Q: The target is a bacterial cupin type-2 domain-containing protein, with this sequence: MIAYDLSVEQEWNPKRHVEKILDTVEDGDVTVACWEPGQISPNHCHPNATEIYFCFEGGGVMRTPDQTIDVKPGAFIVHPPGELHEYENGPQRSLLFRVRYGDNFSTRIKDWPSQPDYERSTDDREYYPE

The starting minibinder is: SPAWTIRDYEQDLASYEGHMERVREAMERRPNGAGERLRKLLKRVQRLHEQTRRSYEDFLRRLAAQ

Predicted starting complex, target first:
């Protein structure tokens, strides 16, 4: 049995959201993703992996080219391979459970048309080097 | 174009390097539980990184031969 309490595992960074890997299941990673109010995960995709999010606490707005949804506790989101997505956190701290699995976890960072003035911080550039 | 292919290779390498770093951090937090399970994942990401590095080097050699 593998068991975690995501509220216990939370970690925060005032400069950028936190992606804290907790464990592995099969060939995937298992992560608690933590956002302070207003933090943005830059627009990106994983060409060769599926990404699944479950919102445990807080929420915000998840955007893809074709859809925008309000994320609330209980939200369950699947990003198929290659789907561009961006998460903008709301006014509360948010905890999302994330699993990624696939052939590889390469990441492509792209401009986000809905936020053309978005600029990555220095810390985001180190985290997503392109 | 070759410039776009170079960018893709470099993004892949950077992605694997960042992923390995986060996996190593997780292993440090729980060396005997999650850390033992994560060793297999780390080896897999290391293998992907090495395969991508070799493919990139082969690509650069072919580009230089044109």
């Amino acid at each position: 049995m593998i068991a975690y309490d995501l509220s216990v595992e939370q970690e925060w960074n005032p400069k950028r959201h936190v992606e804290k890997i907790l464990d592995t299941v099969e060939d995937g990673d298992v992560t608690v993703a933590c956002w302070e109010p207003g933090q943005i995960s830059p627009n990106h995709c994983h060409p060769n992996a599926t990404e699944i999010y479950f919102c445990f606490e807080g929420g915000g707005v998840m955007r893809t080219p074709d859809q925008t949804i309000d994320v609330k506790p209980g939200a369950f989101i699947v990003h198929p391979p290659g789907e561009l997505h961006e998460y903008e956190n709301g006014p509360q701290r948010s905890l999302l459970f994330r699993v990624r699995y696939g052939d590889n976890f390469s990441t492509r960072i792209k401009d986000w048309p809905s936020q053309p003035d978005y600029e990555r911080s220095t810390d985001d550039r180190e985290y997503y080097p392109e | 174009s070759p410039a776009w292919t170079i960018r893709d290779y470099e993004q892949d390498l950077a992605s694997y390097e960042g992923h390995m770093e986060r996996v190593r951090e997780a292993m440090e937090r729980r060396p005997n539980g999650a850390g033992e399970r994560l060793r297999k994942l780390l080896k897999r990401v290391q293998r992907l990184h090495e395969q991508t590095r070799r493919s990139y080097e082969d690509f650069l050699r072919r580009l230089a031969a044109q």

A: Every structure here, and every gain, loss or neutral effect, is a computational estimate rather than a measurement.

Q: The first round puts Y16E and A26S into the binder's first helix. What happens?

A: Computed binding goes down sharply. Binder Y16 hydrogen-bonds to target N104, and binder A26 rests against target I21. The variant has no reliable placement on the target, so its contacts are unknown, and neither mutation can be singled out.

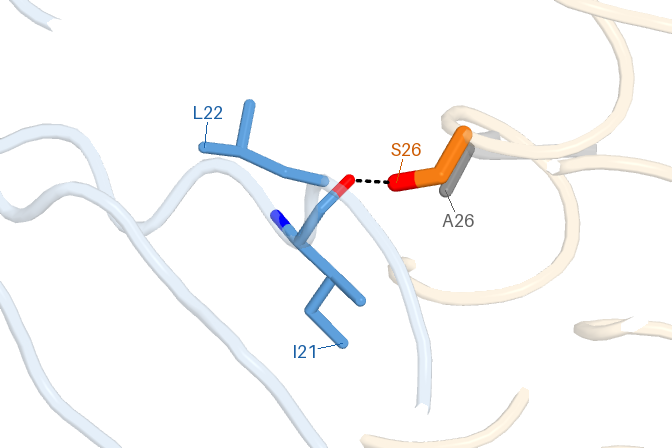
Binder A26S beside target I21 and L22, with the old side chain gray, the new one orange and target residues blue. The close-ups each come from a single predicted structure, whose polar contacts are dashed; only those that persist from model to model count as bonds in the text.

Q: What about Y16T, with R30N in the loop between the helices?

A: The modelled interaction is about unchanged, and the starting design remains the current lead. Binder T16 loses the tyrosine's hold on target N104. Binder N30 only grazes target Y4 and gives up the arginine's salt bridge to target E9. Those contacts appear dispensable, at least in this combination.

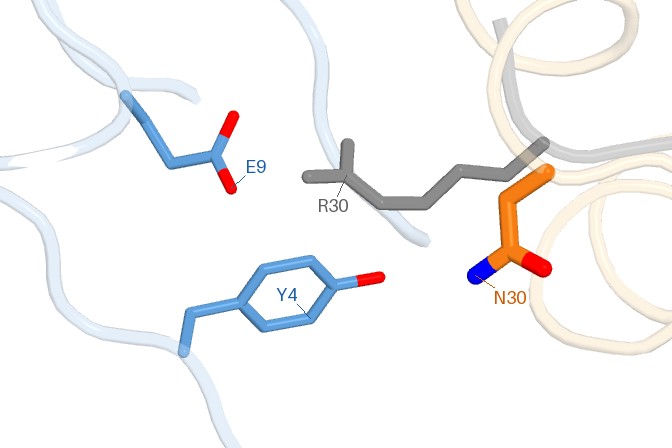
Binder R30N near target Y4 and E9.

Q: And R22Y and R29K in the first helix, with R37K in the second?

A: That is a large predicted loss. In the current lead, binder R22 lies against target E19, I21 and Y127, binder R29 hydrogen-bonds to the backbone of target I21, and binder R37 pairs with target D23. Lysine keeps arginine's charge but has less reach and hydrogen-bonding capacity. That may matter, though the variant's position is too uncertain to tell.

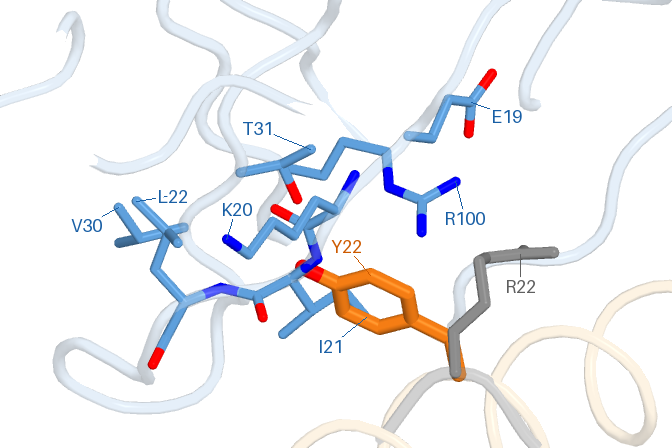
Binder R22Y, overlaid on the earlier pose, near target E19, I21 and R100.

Q: What does L41M do in the second helix?

A: Computed binding goes up, and this becomes the current lead. The leucine touches target T24 and D29, whereas the methionine lies against target G28 and D29. Its flexible, unbranched chain plausibly fits better over the glycine. Elsewhere, binder Q11 gains a hydrogen bond to the backbone of target I109, while binder R44 stops packing against target D27.

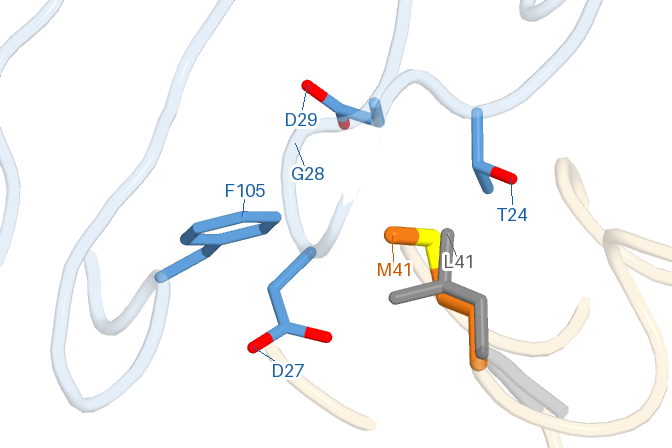
Binder L41M among target T24, D27, G28, D29 and F105.

Q: And M41E at the same position?

A: The modelled interaction gets much weaker, so methionine stays. Glutamate loses the packing against target G28 and D29 and merely brushes target F105. Binder Q11 and R44 also lose backbone hydrogen bonds. A negative charge probably sits badly beside the acidic target D27 and D29.

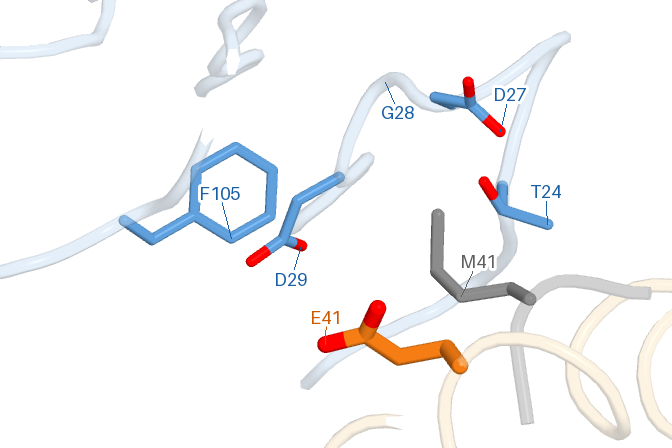
Binder M41E among target T24, D27, G28, D29 and F105.

Q: How do R30Y in the loop and R44Y in the second helix fare?

A: They bring a large predicted loss, and the binder sits differently. Binder Y30 has no lasting contact. Binder R44 hydrogen-bonds to the backbone of target D27, G102 and D103, while Y44 instead packs against target T24, G28, D29 and F105 and hydrogen-bonds to that D29. New contacts in a shifted pose need not make up for the old ones.

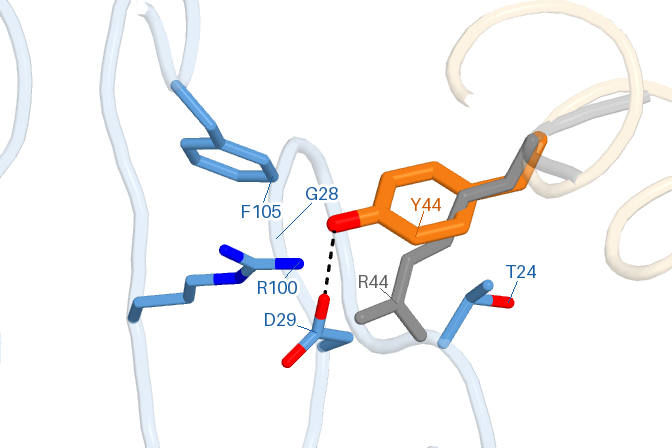
Binder R44Y, with the old binder overlaid on the new pose, near target T24, G28, D29 and F105.

Q: What follows from D8Y and S15E, both in the first helix?

A: Computed binding drops steeply, with no dependable pose. Binder D8 forms a salt bridge with target R108, which tyrosine cannot do. Binder S15 fits against target S106 and hydrogen-bonds to the backbone of target T107, where glutamate may be too large. Either could be responsible.

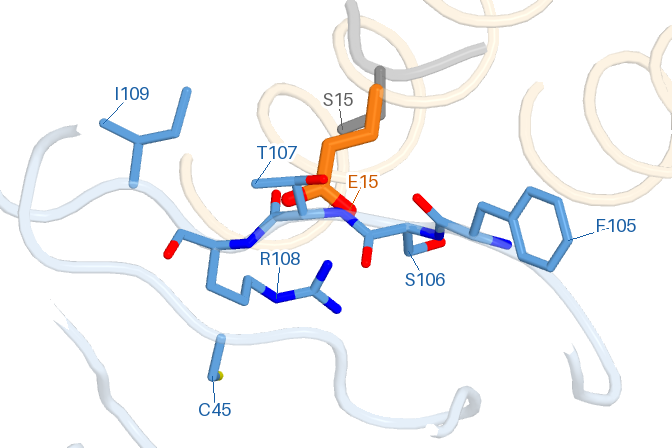
Binder S15E, overlaid on the earlier pose, near target F105, S106, T107 and R108.

Q: What about A26M alone?

A: The predicted loss is large, and the binder no longer settles in a clear position. The alanine in the first helix sits directly against a target strand at I21. Methionine is hydrophobic too, so the likely problem is lack of room.

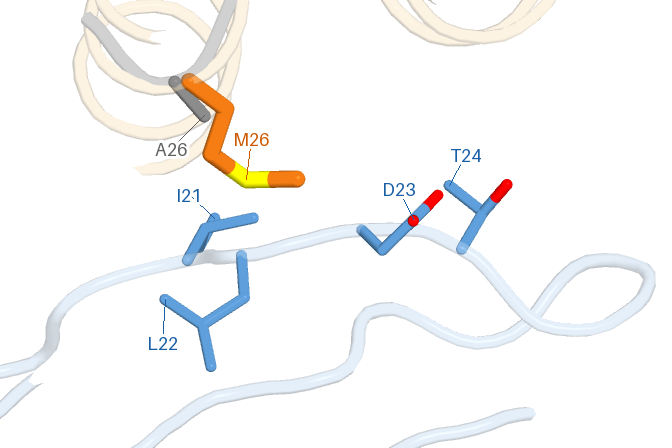
Binder A26M, overlaid on the earlier pose, beside target I21, L22, D23 and T24.

Q: And R22P with R29Q?

A: The modelled interaction weakens greatly. Binder P22 loses the arginine's salt bridge to target E19 and hardly reaches target I21. Binder Q29 loses both the packing against target K20 and the hydrogen bond to the target's I21 backbone. Proline, lacking a backbone NH, may also distort the first helix.

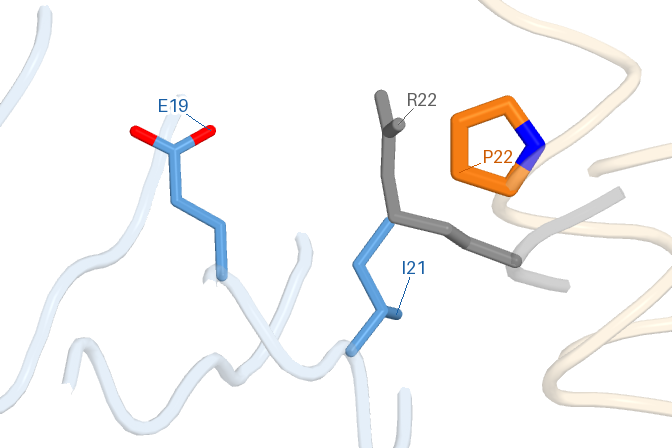
Binder R22P near target E19 and I21.

Q: What comes of D8Q and R30G?

A: Computed binding goes far down, and the placement is uncertain. The mutations remove the charges that pair binder D8 with target R108 and binder R30 with target E9. Since the second pairing was lost harmlessly earlier, suspicion falls on position 8, but glycine could also loosen the binder's loop.

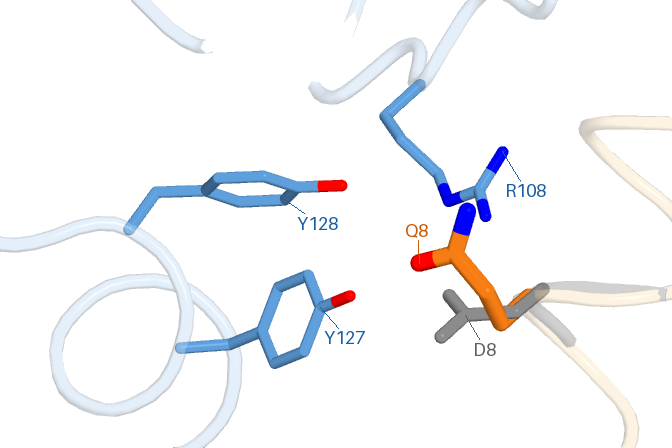
Binder D8Q, overlaid on the earlier pose, near target R108, Y127 and Y128.

Q: How about D12E, R37S and R44H together?

A: A large predicted loss follows, without a trustworthy pose. Binder D12 pairs with target R108, and glutamate keeps the charge but lengthens the chain. On the second helix, serine and histidine probably cannot match the arginines' reach to target D23 and the target backbone around G102. The separate effects are unknown.

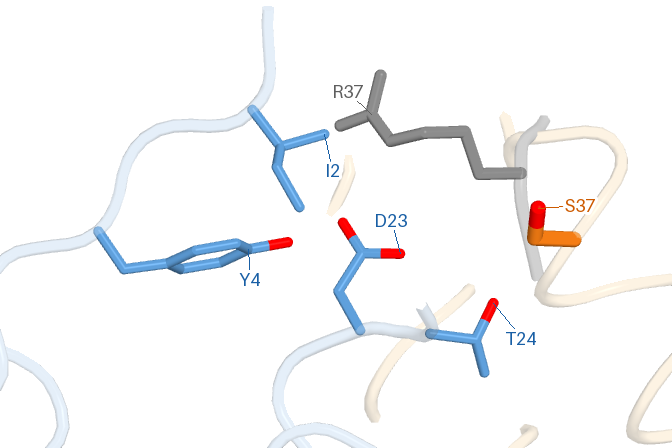
Binder R37S near target I2, Y4, D23 and T24.

Q: What happens with Y16F and L38V?

A: The modelled interaction gets much weaker, leaving the binder's position unclear. Phenylalanine lacks the hydroxyl for bonding to target N104, although the threonine variant managed without that bond. Binder L38 packs against target D23 and T24, and valine is shorter and less suited to a helix, making it a plausible but unproven cause.

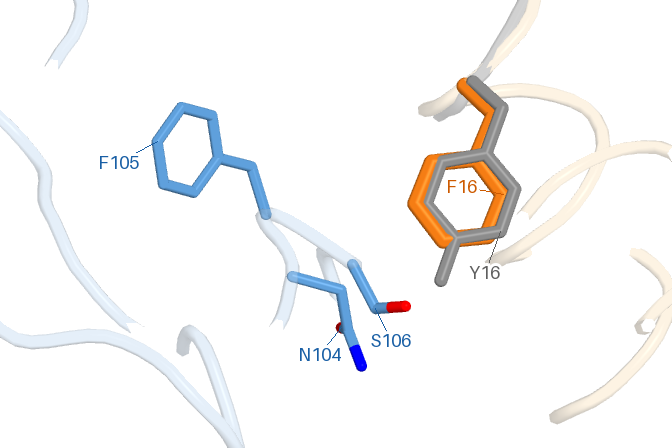
Binder Y16F, overlaid on the earlier pose, near target N104, F105 and S106.

Q: What about G18R in the first helix and V45Q in the second?

A: This is a predicted gain, and both mutations join the current lead. Neither original residue has a persistent target contact. Binder R18 now lies against target Y127 and Y128, binder Q45 skims target F105, and binder H19 adds packing against target I21. Arginine suits aromatic surfaces, and replacing glycine may steady the helix, but the credit belongs to the pair.

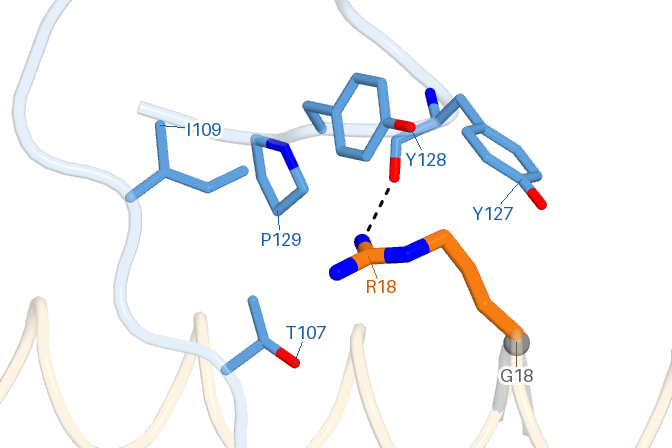
Binder G18R near target T107, I109, Y127, Y128 and P129.

Q: And S15G with R18E?

A: Computed binding falls heavily. Binder G15 loses the serine's contacts with target S106 and T107. Binder E18 trades the target's tyrosines for a salt bridge with target R16, while binder D12 and Y16 lose contact with target S106. The new charge pair apparently cannot offset a looser grip on this target loop.

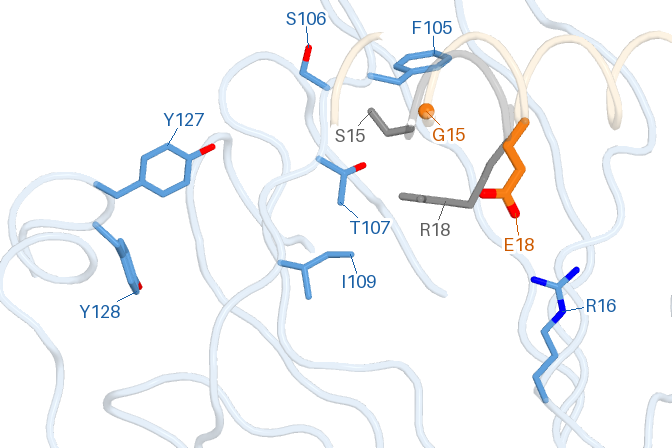
Binder S15G and R18E near target R16, S106, T107, Y127 and Y128.

Q: What does R37L do by itself?

A: It causes a large predicted loss, with no well-defined pose. The arginine packs against target I2 and forms a salt bridge with target D23. Leucine offers a hydrophobic surface but no charge, which suggests the salt bridge matters. The earlier lysine variant kept the charge and still fared poorly, though it carried other mutations.

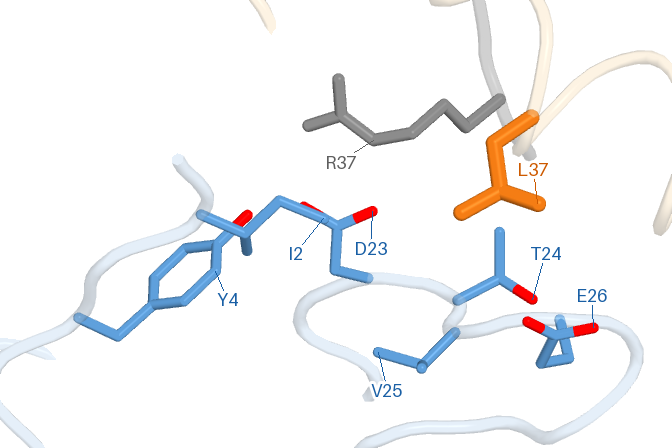
Binder R37L, overlaid on the earlier pose, near target I2, Y4, D23 and T24.

Q: How do Y16Q and R22L fare with L48V in the second helix?

A: The modelled interaction gets stronger, and all three are carried forward. Binder Q16 hydrogen-bonds to target S106, replacing the tyrosine's bond to target N104, which binder V48 touches just as leucine did. Binder L22 keeps the packing against target I21. It gives up the salt bridge to target E19 but also removes a positive charge near target R98 and R100, which may help. Binder D8 gains a salt bridge with target K110. No single mutation can claim the gain.

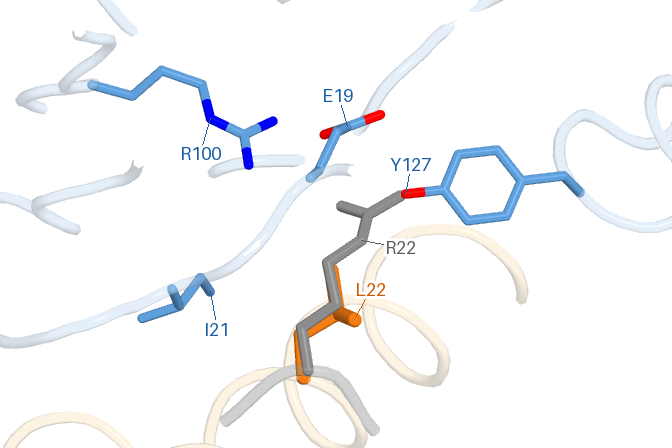
Binder R22L near target E19, I21, R100 and Y127.

Q: What about R7L, Q11N and A26P, all in the first helix?

A: Computed binding goes down a long way. Binder L7 touches target E130 but loses the arginine's hydrogen bond to the target's I109 backbone. The shorter binder N11 bonds to the backbone of target E130 instead of I109 and P129. Binder P26 scarcely meets target I21 and may bend the helix, which could explain why binder R29 also loses its hold.

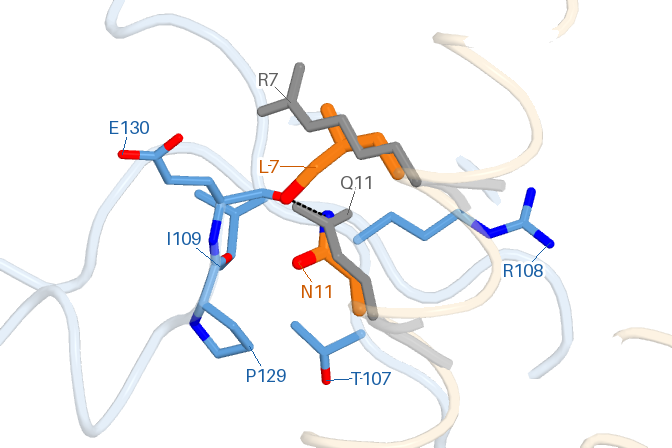
Binder Q11N and R7L near target R108, I109, P129 and E130.

Q: And R29K with V48I?

A: The predicted loss is large. Binder K29 finds a salt bridge with target E11, but loses the hydrogen bond to the target's I21 backbone and remains near the like-charged target K20. Binder I48 still touches target N104, while binder H19, A34 and M41 lose some packing. The missing backbone bond is a reasonable suspect, although the isoleucine may contribute.

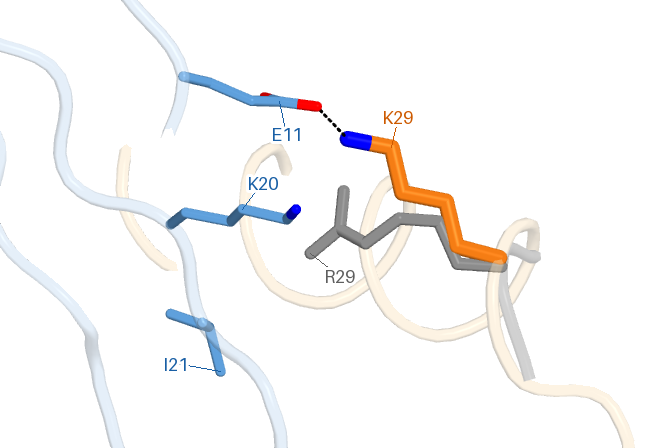
Binder R29K near target E11, K20 and I21.

Q: What does R29D do?

A: The modelled interaction gets weaker, so arginine stays. Aspartate might be expected to attract target K20, yet it makes no sustained contact, and binder S15, R30 and L38 lose some packing too. Arginine's reach to the target's I21 backbone seems to outweigh the nearby like charge.

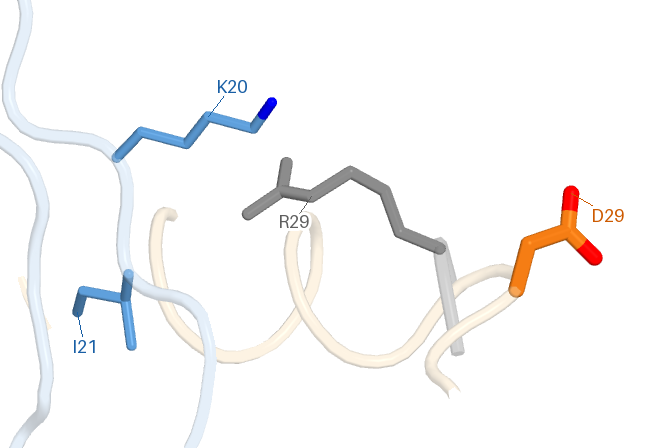
Binder R29D near target K20 and I21.

Q: Which design comes out best overall?

A: It carries Y16Q, G18R, R22L, L41M, V45Q and L48V, with a confidently modelled interface and a large predicted gain over the start. Its sequence is: SPAWTIRDYEQDLASQERHMELVREAMERRPNGAGERLRKMLKRQQRVHEQTRRSYEDFLRRLAAQ

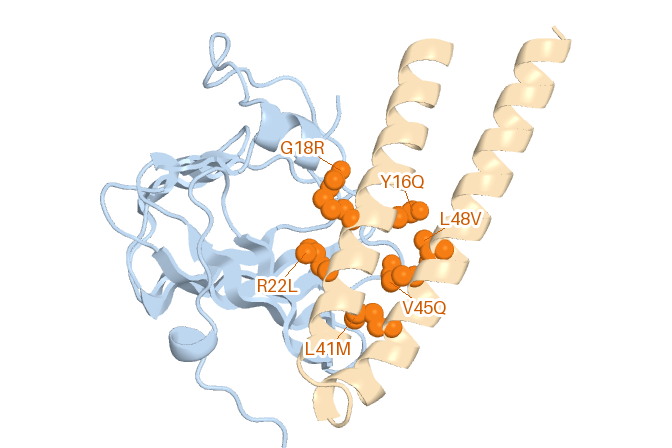
The final complex, with the target pale blue, the binder pale orange and side chains that differ from the start as orange spheres.

Q: What does this target want from a binder?

A: Single mutations give the clearest guidance. The predictions favor a small alanine at binder position 26 against target I21, arginine at 29 reaching that residue's backbone, arginine at 37 pairing with target D23, and flexible, uncharged methionine at 41 over target G28 and D29.

Combined mutations give less certain support to the rest. Along the target's S106 to K110 loop, the predictions favor aspartates at binder positions 8 and 12, with R7, Q11 and S15 bonding to the backbone. They also favor binder R18 against target Y127, L22 against target I21, L38 against target D23 and T24, and R44 reaching the target's G102 backbone. Binder positions 16, 30 and 48 tolerate some substitutions.

The predictions argue against bulk at binder position 26, acidic residues at 29 or 41 and leucine at 37, and more tentatively against proline or glycine in the first helix or shortening side chains that reach the target's backbone.